Researcher: One arginine on this target sits among greasy neighbours, beside a tyrosine and close to a run of leucines. The target is a DUF2059 domain-containing protein from Acinetobacter, and the binder is a 66-residue minibinder.
Target sequence: MKKITLTFALLLSSHVTFAASATPQQVEKLFTVTQVESLAAQTLLQLKPQLQQQAEIAIQYRLQKSQLNSQEQAVARQLAEQMYQTSLNSMSWSTLKPLYIQAYQDTFSAQEIQAQIKFYESEVGQSILNKSPALALRMSQITNQRLAELLKQAGQDFAPIEQQLKQLEKK
Starting binder sequence: MSREERREQLKLLLEFMAVQILPVLIVIGAAGPFPNGPALTKVARKIKPKIVDEYEKAYDKVLDEL

Predicted structure:
């Protein structure tokens, strides 16, 4: 009985090892090859006009106004700058890297990480990586313009409800 | 609408805005033929609450000047 149990445990143990996870070093190499730190920083810088638009929408919504005066626009610029600084700090590579390593290790095998490394080391892989921030920015701009349209509609529909609530508060 | 309800609605707006930016910053290395979506979703779920909280703090700080 003991010999059979030990043999069974060894067979089970060997089957578990075939699905080896990537090492942190392999995942870090993928991030080096993809230049994710520099591309993230470049993309965030290119997003500053969108942050300005988003900050203006937030202030317009808060004030229930479709147009901001010069002082209110200055407040929106201050908000946009603080959102940009928050994004730099909260989405810095030093913050994201340990989360990315764990997520990639949980998701991909060592062989799959190595396949990605090989692809991104190629000329075509590098070309795709270099074009990706511009596409992501364009897609974000399209979504953000649609959000601005929807919030403008909601602000117009929202004003009657807000006026009703203010009148109830005065009674 | 109460002050707390208006704050909650603004927090949802800031969350939506943060979610639009987050894929751009996290997914740049995922542009390619590989199915990186599940890994990036795991990161996005961990980061989103932090970004929303920090954006709300920035919003509140700026509102003190209005």
């Amino acid at each position: 009985m003991k010999k059979i149990t030990l043999t069974f445990a060894l067979l089970l143990s060997s089957h578990v090892t075939f699905a080896a996870s990537a090492t942190p070093q392999q995942v870090e190499k993928l991030f080096t090859v993809t230049q994710v730190e520099s591309l993230a920083a470049q993309t965030l810088l290119q997003l500053k006009p969108q942050l300005q638009q988003q900050a203006e929408i937030a202030i317009q919504y808060r004030l229930q106004k479709s147009q901001l005066n010069s002082q209110e626009q200055a407040v929106a610029r201050q908000l946009a700058e603080q959102m940009y600084q928050t994004s730099l700090n909260s989405m810095s590579w030093s913050t994201l890297k340990p989360l990315y390593i764990q997520a990639y290790q949980d998701t991909f095998s060592a062989q799959e990480i190595q396949a990605q490394i090989k692809f991104y080391e190629s000329e075509v892989g590098q070309s795709i990586l270099n074009k990706s921030p511009a596409l992501a920015l364009r897609m974000s701009q399209i979504t953000n313009q649609r959000l601005a349209e929807l919030l403008k509609q909601a602000g117009q529909d929202f004003a009657p409800i807000e006026q009703q609530l203010k009148q109830l508060e005065k009674k | 609408m109460s002050r707390e309800e208006r704050r909650e609605q603004l927090k949802l707006l800031l969350e939506f805005m943060a979610v639009q930016i987050l894929p751009v910053l996290i997914v740049i290395g995922a542009a390619g033929p590989f199915p990186n979506g599940p890994a990036l979703t795991k990161v996005a779920r961990k980061i989103k609450p932090k970004i929303v909280d920090e954006y709300e703090k920035a919003y509140d700080k700026v509102l003190d000047e209005l």
The arginine is target R62. What surrounds it at the start?

Modeller: Binder Y59 and L63, on helix 2, pack against target R62, while binder R6, on helix 1, brings a like charge near it. Elsewhere the site is mostly greasy: binder I47, I51 and V43 lie along target L96, M91, L99 and Y100, and binder F34 rests on target F119 and Y120. Everything here, poses and outcomes alike, is computed by a structure prediction model; no assay has measured it.

Researcher: The first round is S2T, in the loop before helix 1. Binder S2 has no steady target contact. What does the edit do?

Modeller: Predicted binding is essentially unchanged, so the incumbent stays. T2 finds no steady partner either. Swapping one small polar residue for another away from the target probably has little to act on.

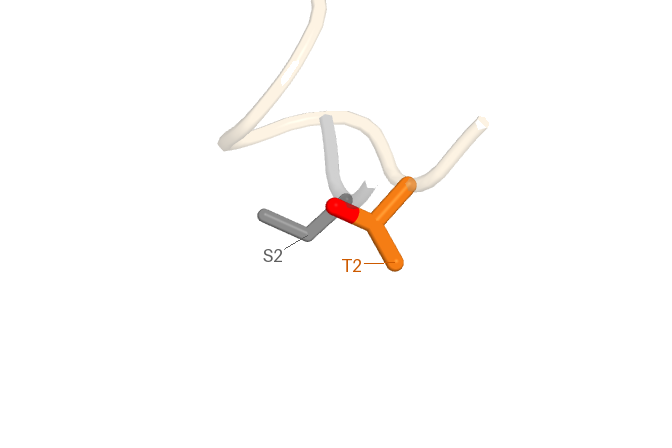
Close-up of S2T, old side chain gray and new one orange, with no target residue (blue) close enough to be drawn. These views use one predicted model apiece and draw its polar contacts as dashes; a bond that most other predictions lack is treated as absent in the text.

Researcher: Next, three edits together: F16R and Q20L on helix 1, and G32P in the loop between the helices. Binder F16 packs on target L147, Q20 on T143, and G32 grazes Y120 and I128.

Modeller: The calculation favors neither design, and the incumbent stays. R16 has no steady contact, L20 only skims Q54, N144 and L147, and P32 still grazes the loop's neighbours, now including F119. Binder L25 gains packing on A40 and T43, and N36 gains an H-bond to Y104. Those gains may offset the loss at 16, but the edits can't be separated.

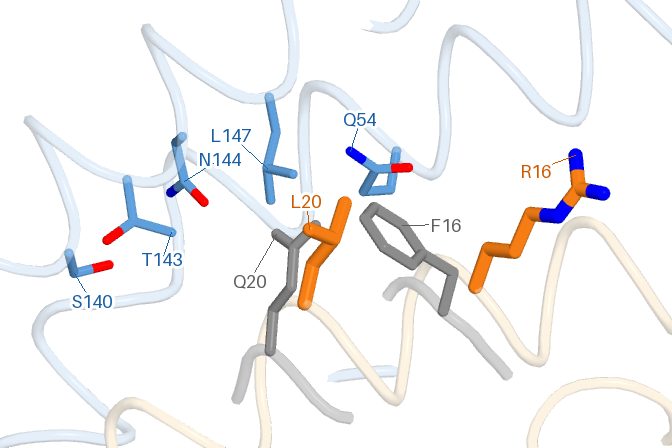
Close-up of F16R and Q20L, with target Q54, S140, T143, N144 and L147.

Researcher: M1V trims the first residue, which packs on target F158.

Modeller: The modelled interface neither improves nor deteriorates, and the incumbent stays. V1 loses the steady contact, while I51 gains packing on S90. The shorter side chain probably can't reach F158, and that contact seems to matter little.

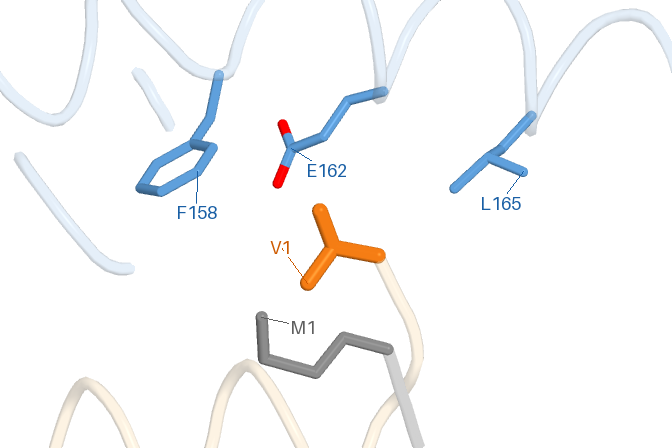
Close-up of M1V, with target F158, E162 and L165.

Researcher: I47V is on helix 2, where binder I47 packs on target L96.

Modeller: Another tie in predicted binding; the incumbent stays. V47 lightly touches S90, M91, L96 and L99. It is smaller but still greasy, which likely suits these neighbours about as well.

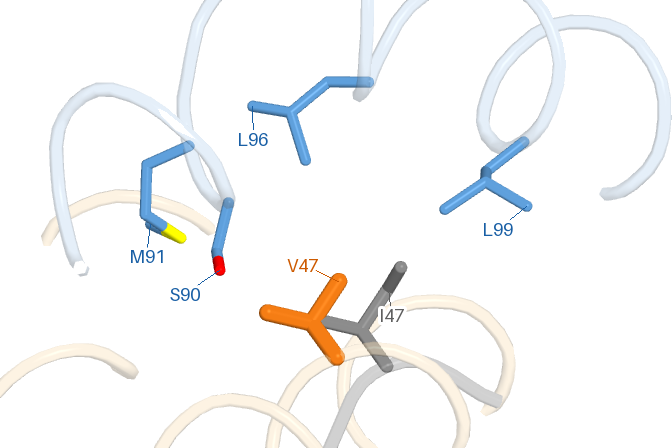
Close-up of I47V, with target S90, M91, L96 and L99.

Researcher: A39M puts a long side chain on helix 2, where binder A39 packs on target A103, Y104 and T107.

Modeller: This one is disfavored by the calculation, and the incumbent stays. The model gives no pose firm enough to read contacts for M39. Size is the likely problem: alanine already sits against three target residues, leaving little room for methionine.

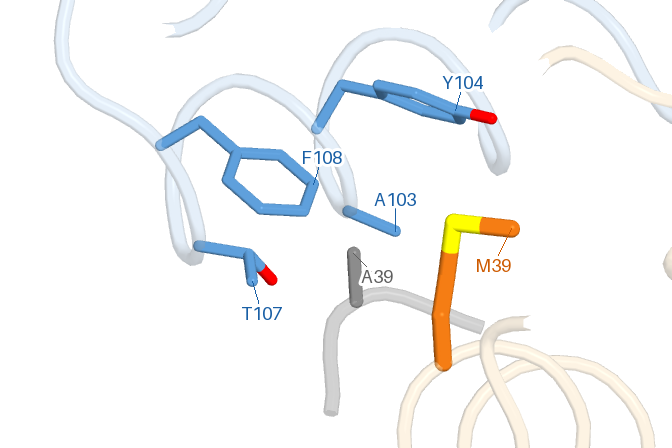
Close-up of A39M, with target A103, Y104, T107 and F108.

Researcher: One position along, L40F. Binder L40 packs on target Y100.

Modeller: It is predicted to bind much more tightly, so F40 carries forward into the new incumbent. Yet F40 itself only skims Y100. On helix 1, Q9 gains packing on F158, L12 on E162 and E15 on L165. Against that, A31 loses its backbone H-bond to Y120, A39 its packing on T107, and E65 its H-bond to Q78. These contacts don't explain so large a gain.

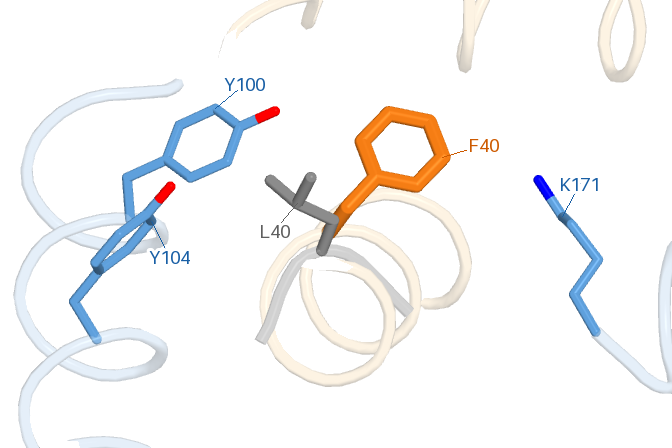
Close-up of L40F, with target Y100, Y104 and K171.

Researcher: Back to position 16, with F16L. In this incumbent, binder F16 packs on target T143, L147, I161, Q164 and L165.

Modeller: Predicted binding holds level, and the incumbent stays. L16 keeps only L147 and L165. Elsewhere, Q20 gains a backbone H-bond to S140 and K42 a salt bridge with D106, while Y59 loses its packing on R62. Leucine is smaller but still greasy, which may be why little is lost.

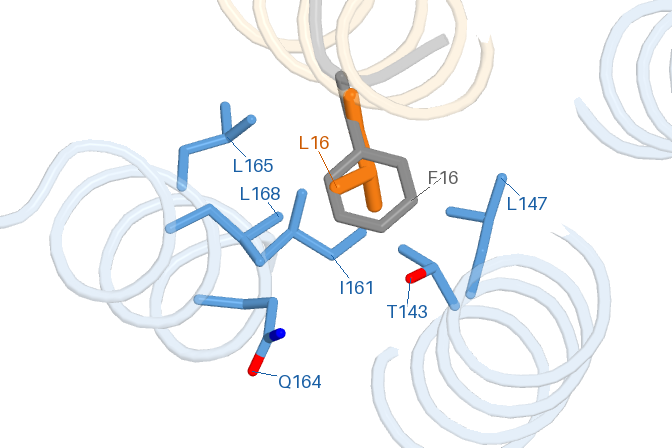
Close-up of F16L, with target T143, L147, I161, Q164, L165 and L168.

Researcher: The same position again, F16Y, replacing the same phenylalanine and its five contacts.

Modeller: The modelled interface improves, and Y16 joins F40 in the incumbent. Y16 still packs on L147, I161, Q164 and L165, and adds an H-bond to Q164. Q20 gains a backbone H-bond to S140 and a side-chain H-bond to the backbone of N144; I21 loses L51. Tyrosine probably helps by keeping the aromatic ring while adding a polar group.

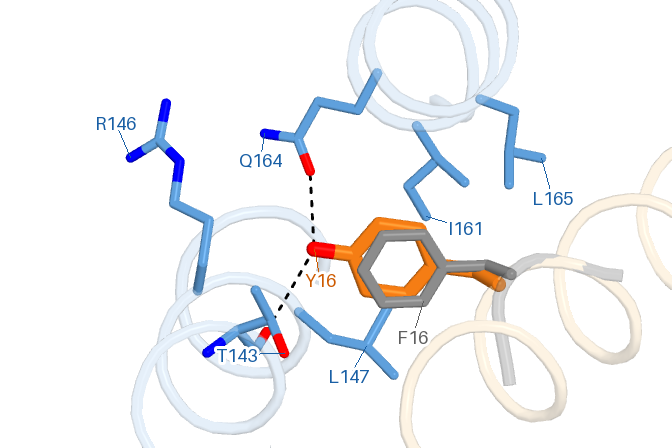
Close-up of F16Y, with target T143, R146, L147, I161, Q164 and L165.

Researcher: Three edits now: A30V in the loop, G37T at the start of helix 2, and A58L further along it. Binder A30 grazes target Y120 and L129, G37 touches nothing steadily, and A58 grazes L79 and Q82.

Modeller: The trio is predicted to bind much more weakly, and the incumbent stays. No reliable pose emerges, so there are no new contacts to read. All three side chains grow, and crowding is possible, but nothing here says which edit is to blame.

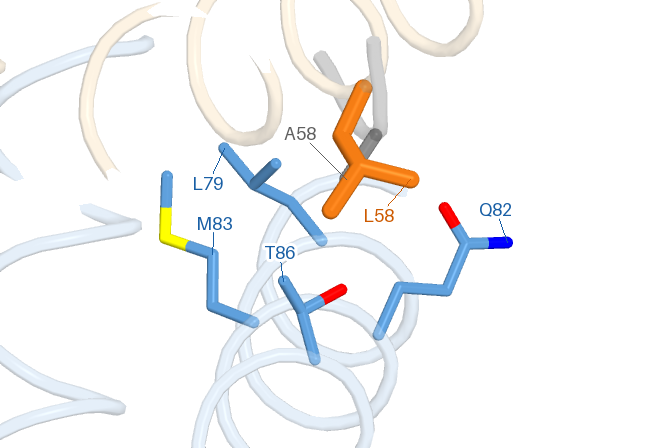
Close-up of A58L, with target L79, Q82, M83 and T86.

Researcher: L12I, V62L and L66R come together. Binder L12 packs on target F158 and E162, V62 on V75, Q78 and L79, and L66, at the chain's end, on L63 and V75.

Modeller: Predicted binding is badly impaired; the incumbent stays. I12 merely grazes L165, L62 trades V75 for Q82, and R66 has no steady contact. M17 gains M83, I28 gains T43, and Y59 gains an H-bond to R62, but Q9 and L13 lose F158 and E15 loses L165. A charged arginine is a poor match for greasy L63 and V75, though its share of the loss is unknown.

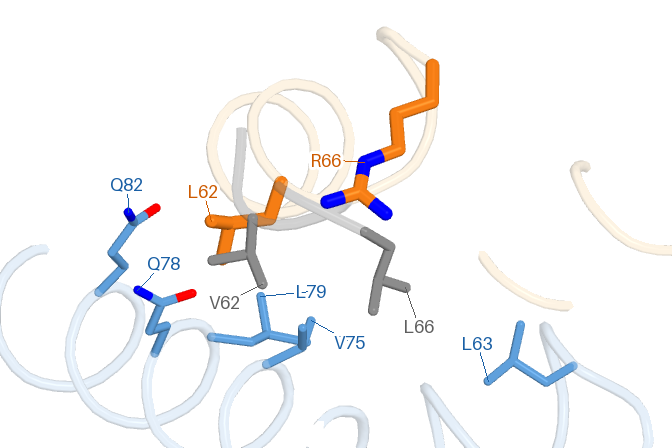
Close-up of V62L and L66R, with target L63, V75, Q78, L79 and Q82.

Researcher: Next, V24W on helix 1, with A30F and A58G. Binder V24 packs on target A40, T43, L44 and M91; A30 and A58 have only the light contacts already described.

Modeller: The calculation strongly disfavors this set, leaving the incumbent in place. Again the pose is too uncertain to read. Tryptophan is far bulkier than valine and may not fit among four neighbours, but the edits aren't isolated.

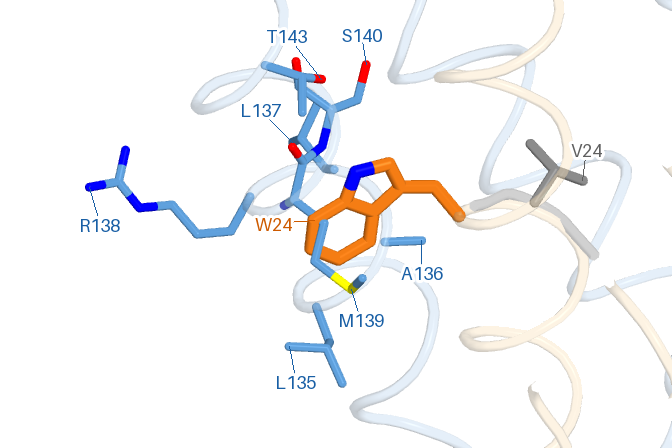
Close-up of V24W, the variant laid onto the earlier design's pose, with target L135, A136, L137, R138, M139, S140 and T143.

Researcher: E15Y, G32E and A58G make up another round. Binder E15 packs on target L165 with a like charge near E169, G32 grazes Y120 and I128, and A58 grazes L79 and Q82.

Modeller: The modelled interface deteriorates sharply, so the incumbent stays. There is no dependable pose. E15Y removes a like charge near E169, yet the set still fares badly, and the contacts can't say why.

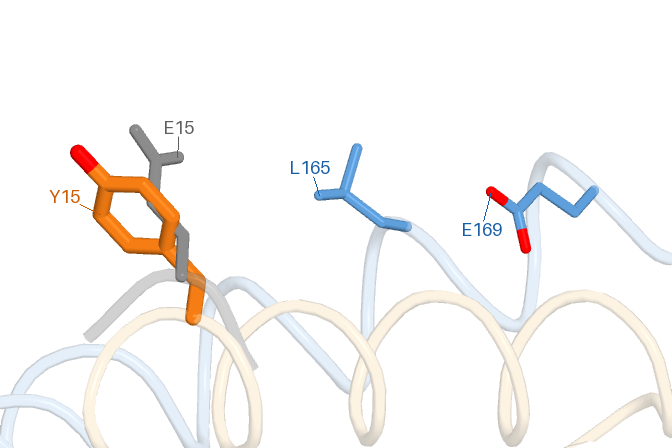
Close-up of E15Y, with target L165 and E169.

Researcher: G29T stands alone, in the loop after helix 1. Binder G29 grazes target Y104.

Modeller: It is predicted to impair binding, and the incumbent stays. T29 lightly touches Y100 as well as Y104. Further off, Q9 swaps its H-bond to Y61 and packing on F158 for packing on P160 and I161 and an H-bond to the backbone of I161, while L13 loses Y61. That is a rearrangement, not a clear explanation.

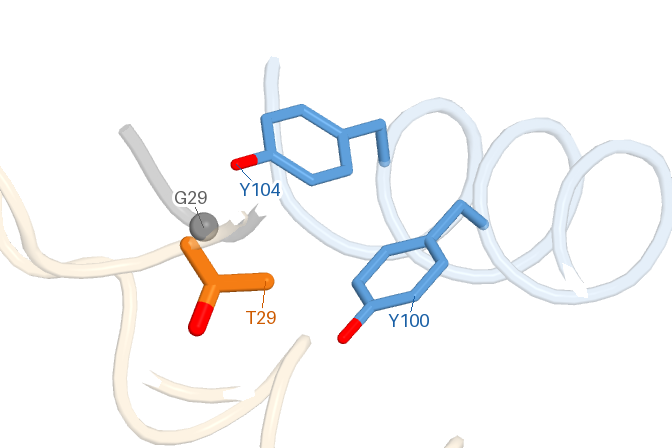
Close-up of G29T, with target Y100 and Y104.

Researcher: A58L comes by itself this time, replacing the alanine that grazes target L79 and Q82.

Modeller: Alone, it is predicted to bind more weakly; the incumbent stays. L58 packs on Q82, M83 and T86, more contact than alanine had. R6 and Q9 gain Y61 and M17 gains M83, but Q9 and L13 lose F158 and E15 loses L165. The larger side chain may win local contact at helix 1's expense.

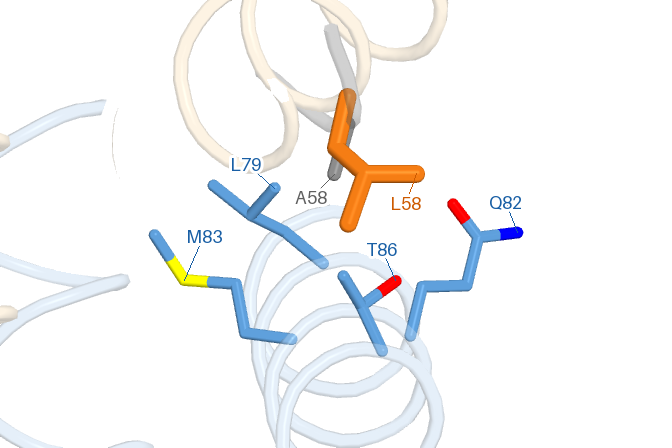
Close-up of A58L on its own, with target L79, Q82, M83 and T86.

Researcher: Three edits on helix 1: Q9R, L10M and M17F. Binder Q9 H-bonds to target Y61 and packs on F158, L10 grazes Y61, and M17 packs on Q54, I57 and A58.

Modeller: Together they are favored by the calculation, and all three carry forward. R9 packs on Y61 and L165 despite a like charge near K166, M10 packs on A58 and R62, and F17 packs on Q54, I57 and M83. L12 gains E169, L13 trades F158 for L165, and Y16 gains L168. E15 loses L165 and its like charge near E169. Longer or aromatic side chains may cover more greasy surface, but no single edit earns the credit.

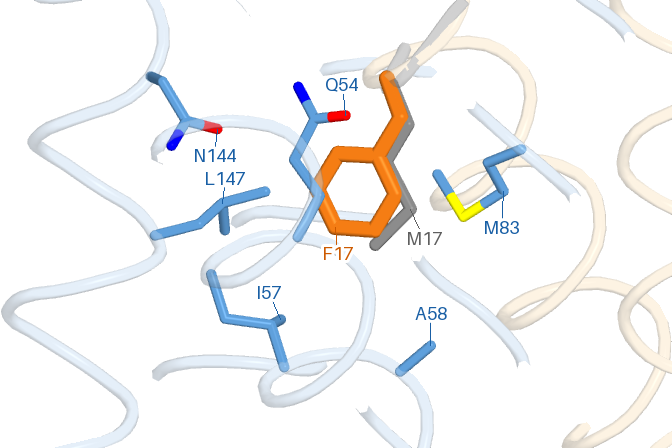
Close-up of M17F, with target Q54, I57, A58, M83, N144 and L147.

Researcher: I28V, E54Q and L66R are tried on that incumbent. Binder I28 packs on target F31 and V36, E54 on T86, and L66 on I59, L63 and V75.

Modeller: Predicted binding weakens, so the incumbent stays. V28 shifts to L39 and T43, Q54 keeps T86, and R66 has no steady contact. L63 gains I59 and E65 a salt bridge with R62, but Y16 loses an H-bond to the backbone of T143, V62 loses V75, and L63 loses R62. Losing greasy contact at 66 is a plausible cause, not an isolated one.

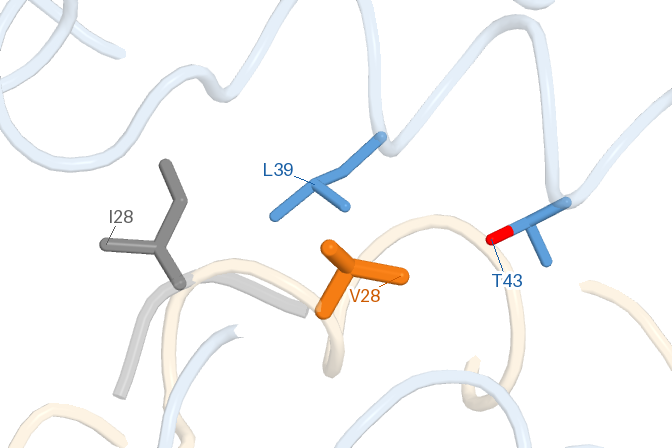
Close-up of I28V, the old binder laid onto the new pose, with target L39 and T43.

Researcher: Which design stands at the end?

Modeller: The one carrying Q9R, L10M, F16Y, M17F and L40F, predicted to bind much more tightly than the start.
Final binder sequence: MSREERRERMKLLLEYFAVQILPVLIVIGAAGPFPNGPAFTKVARKIKPKIVDEYEKAYDKVLDEL

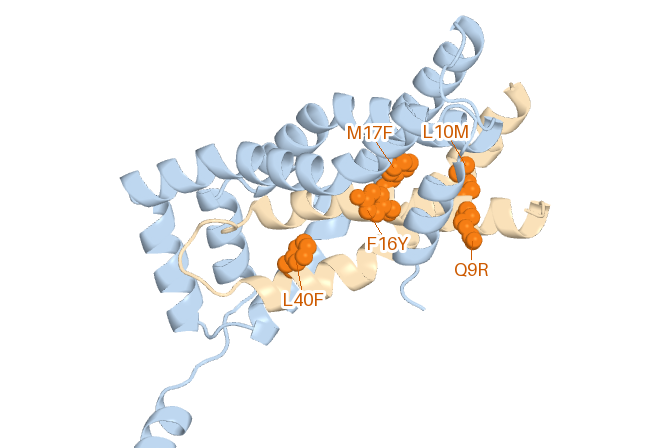
The whole final complex, target pale blue and binder pale orange, with the side chains that differ from the start as orange spheres.

Researcher: So what does this target want from a binder?

Modeller: The predictions favor two helices with greasy faces. On helix 1, I21, V24 and L25 meet target L44, T43 and M91, and position 16 does best as tyrosine, aromatic with a polar group; leucine there only ties with phenylalanine. R9, M10 and F17 are favored as a set. On helix 2, V43, I47 and I51 line up with target Y100, L96 and M91, and valine at 47 does as well as isoleucine. Phenylalanine at 40 is strongly favored, for reasons the contacts leave open.

Polar partners belong at the edges: K42 with target D106, N36 with Y104, Y55 with S87, and Y59 with R62. In the loop, F34 covers target F119 and Y120.

As for what to avoid, the predictions favor keeping alanine at 39 and 58, where a larger side chain alone is disfavored, and glycine at 29. Arginine at 66 is suspect, since it appears in two disfavored sets, but never alone. Tryptophan at 24 carries the same doubt.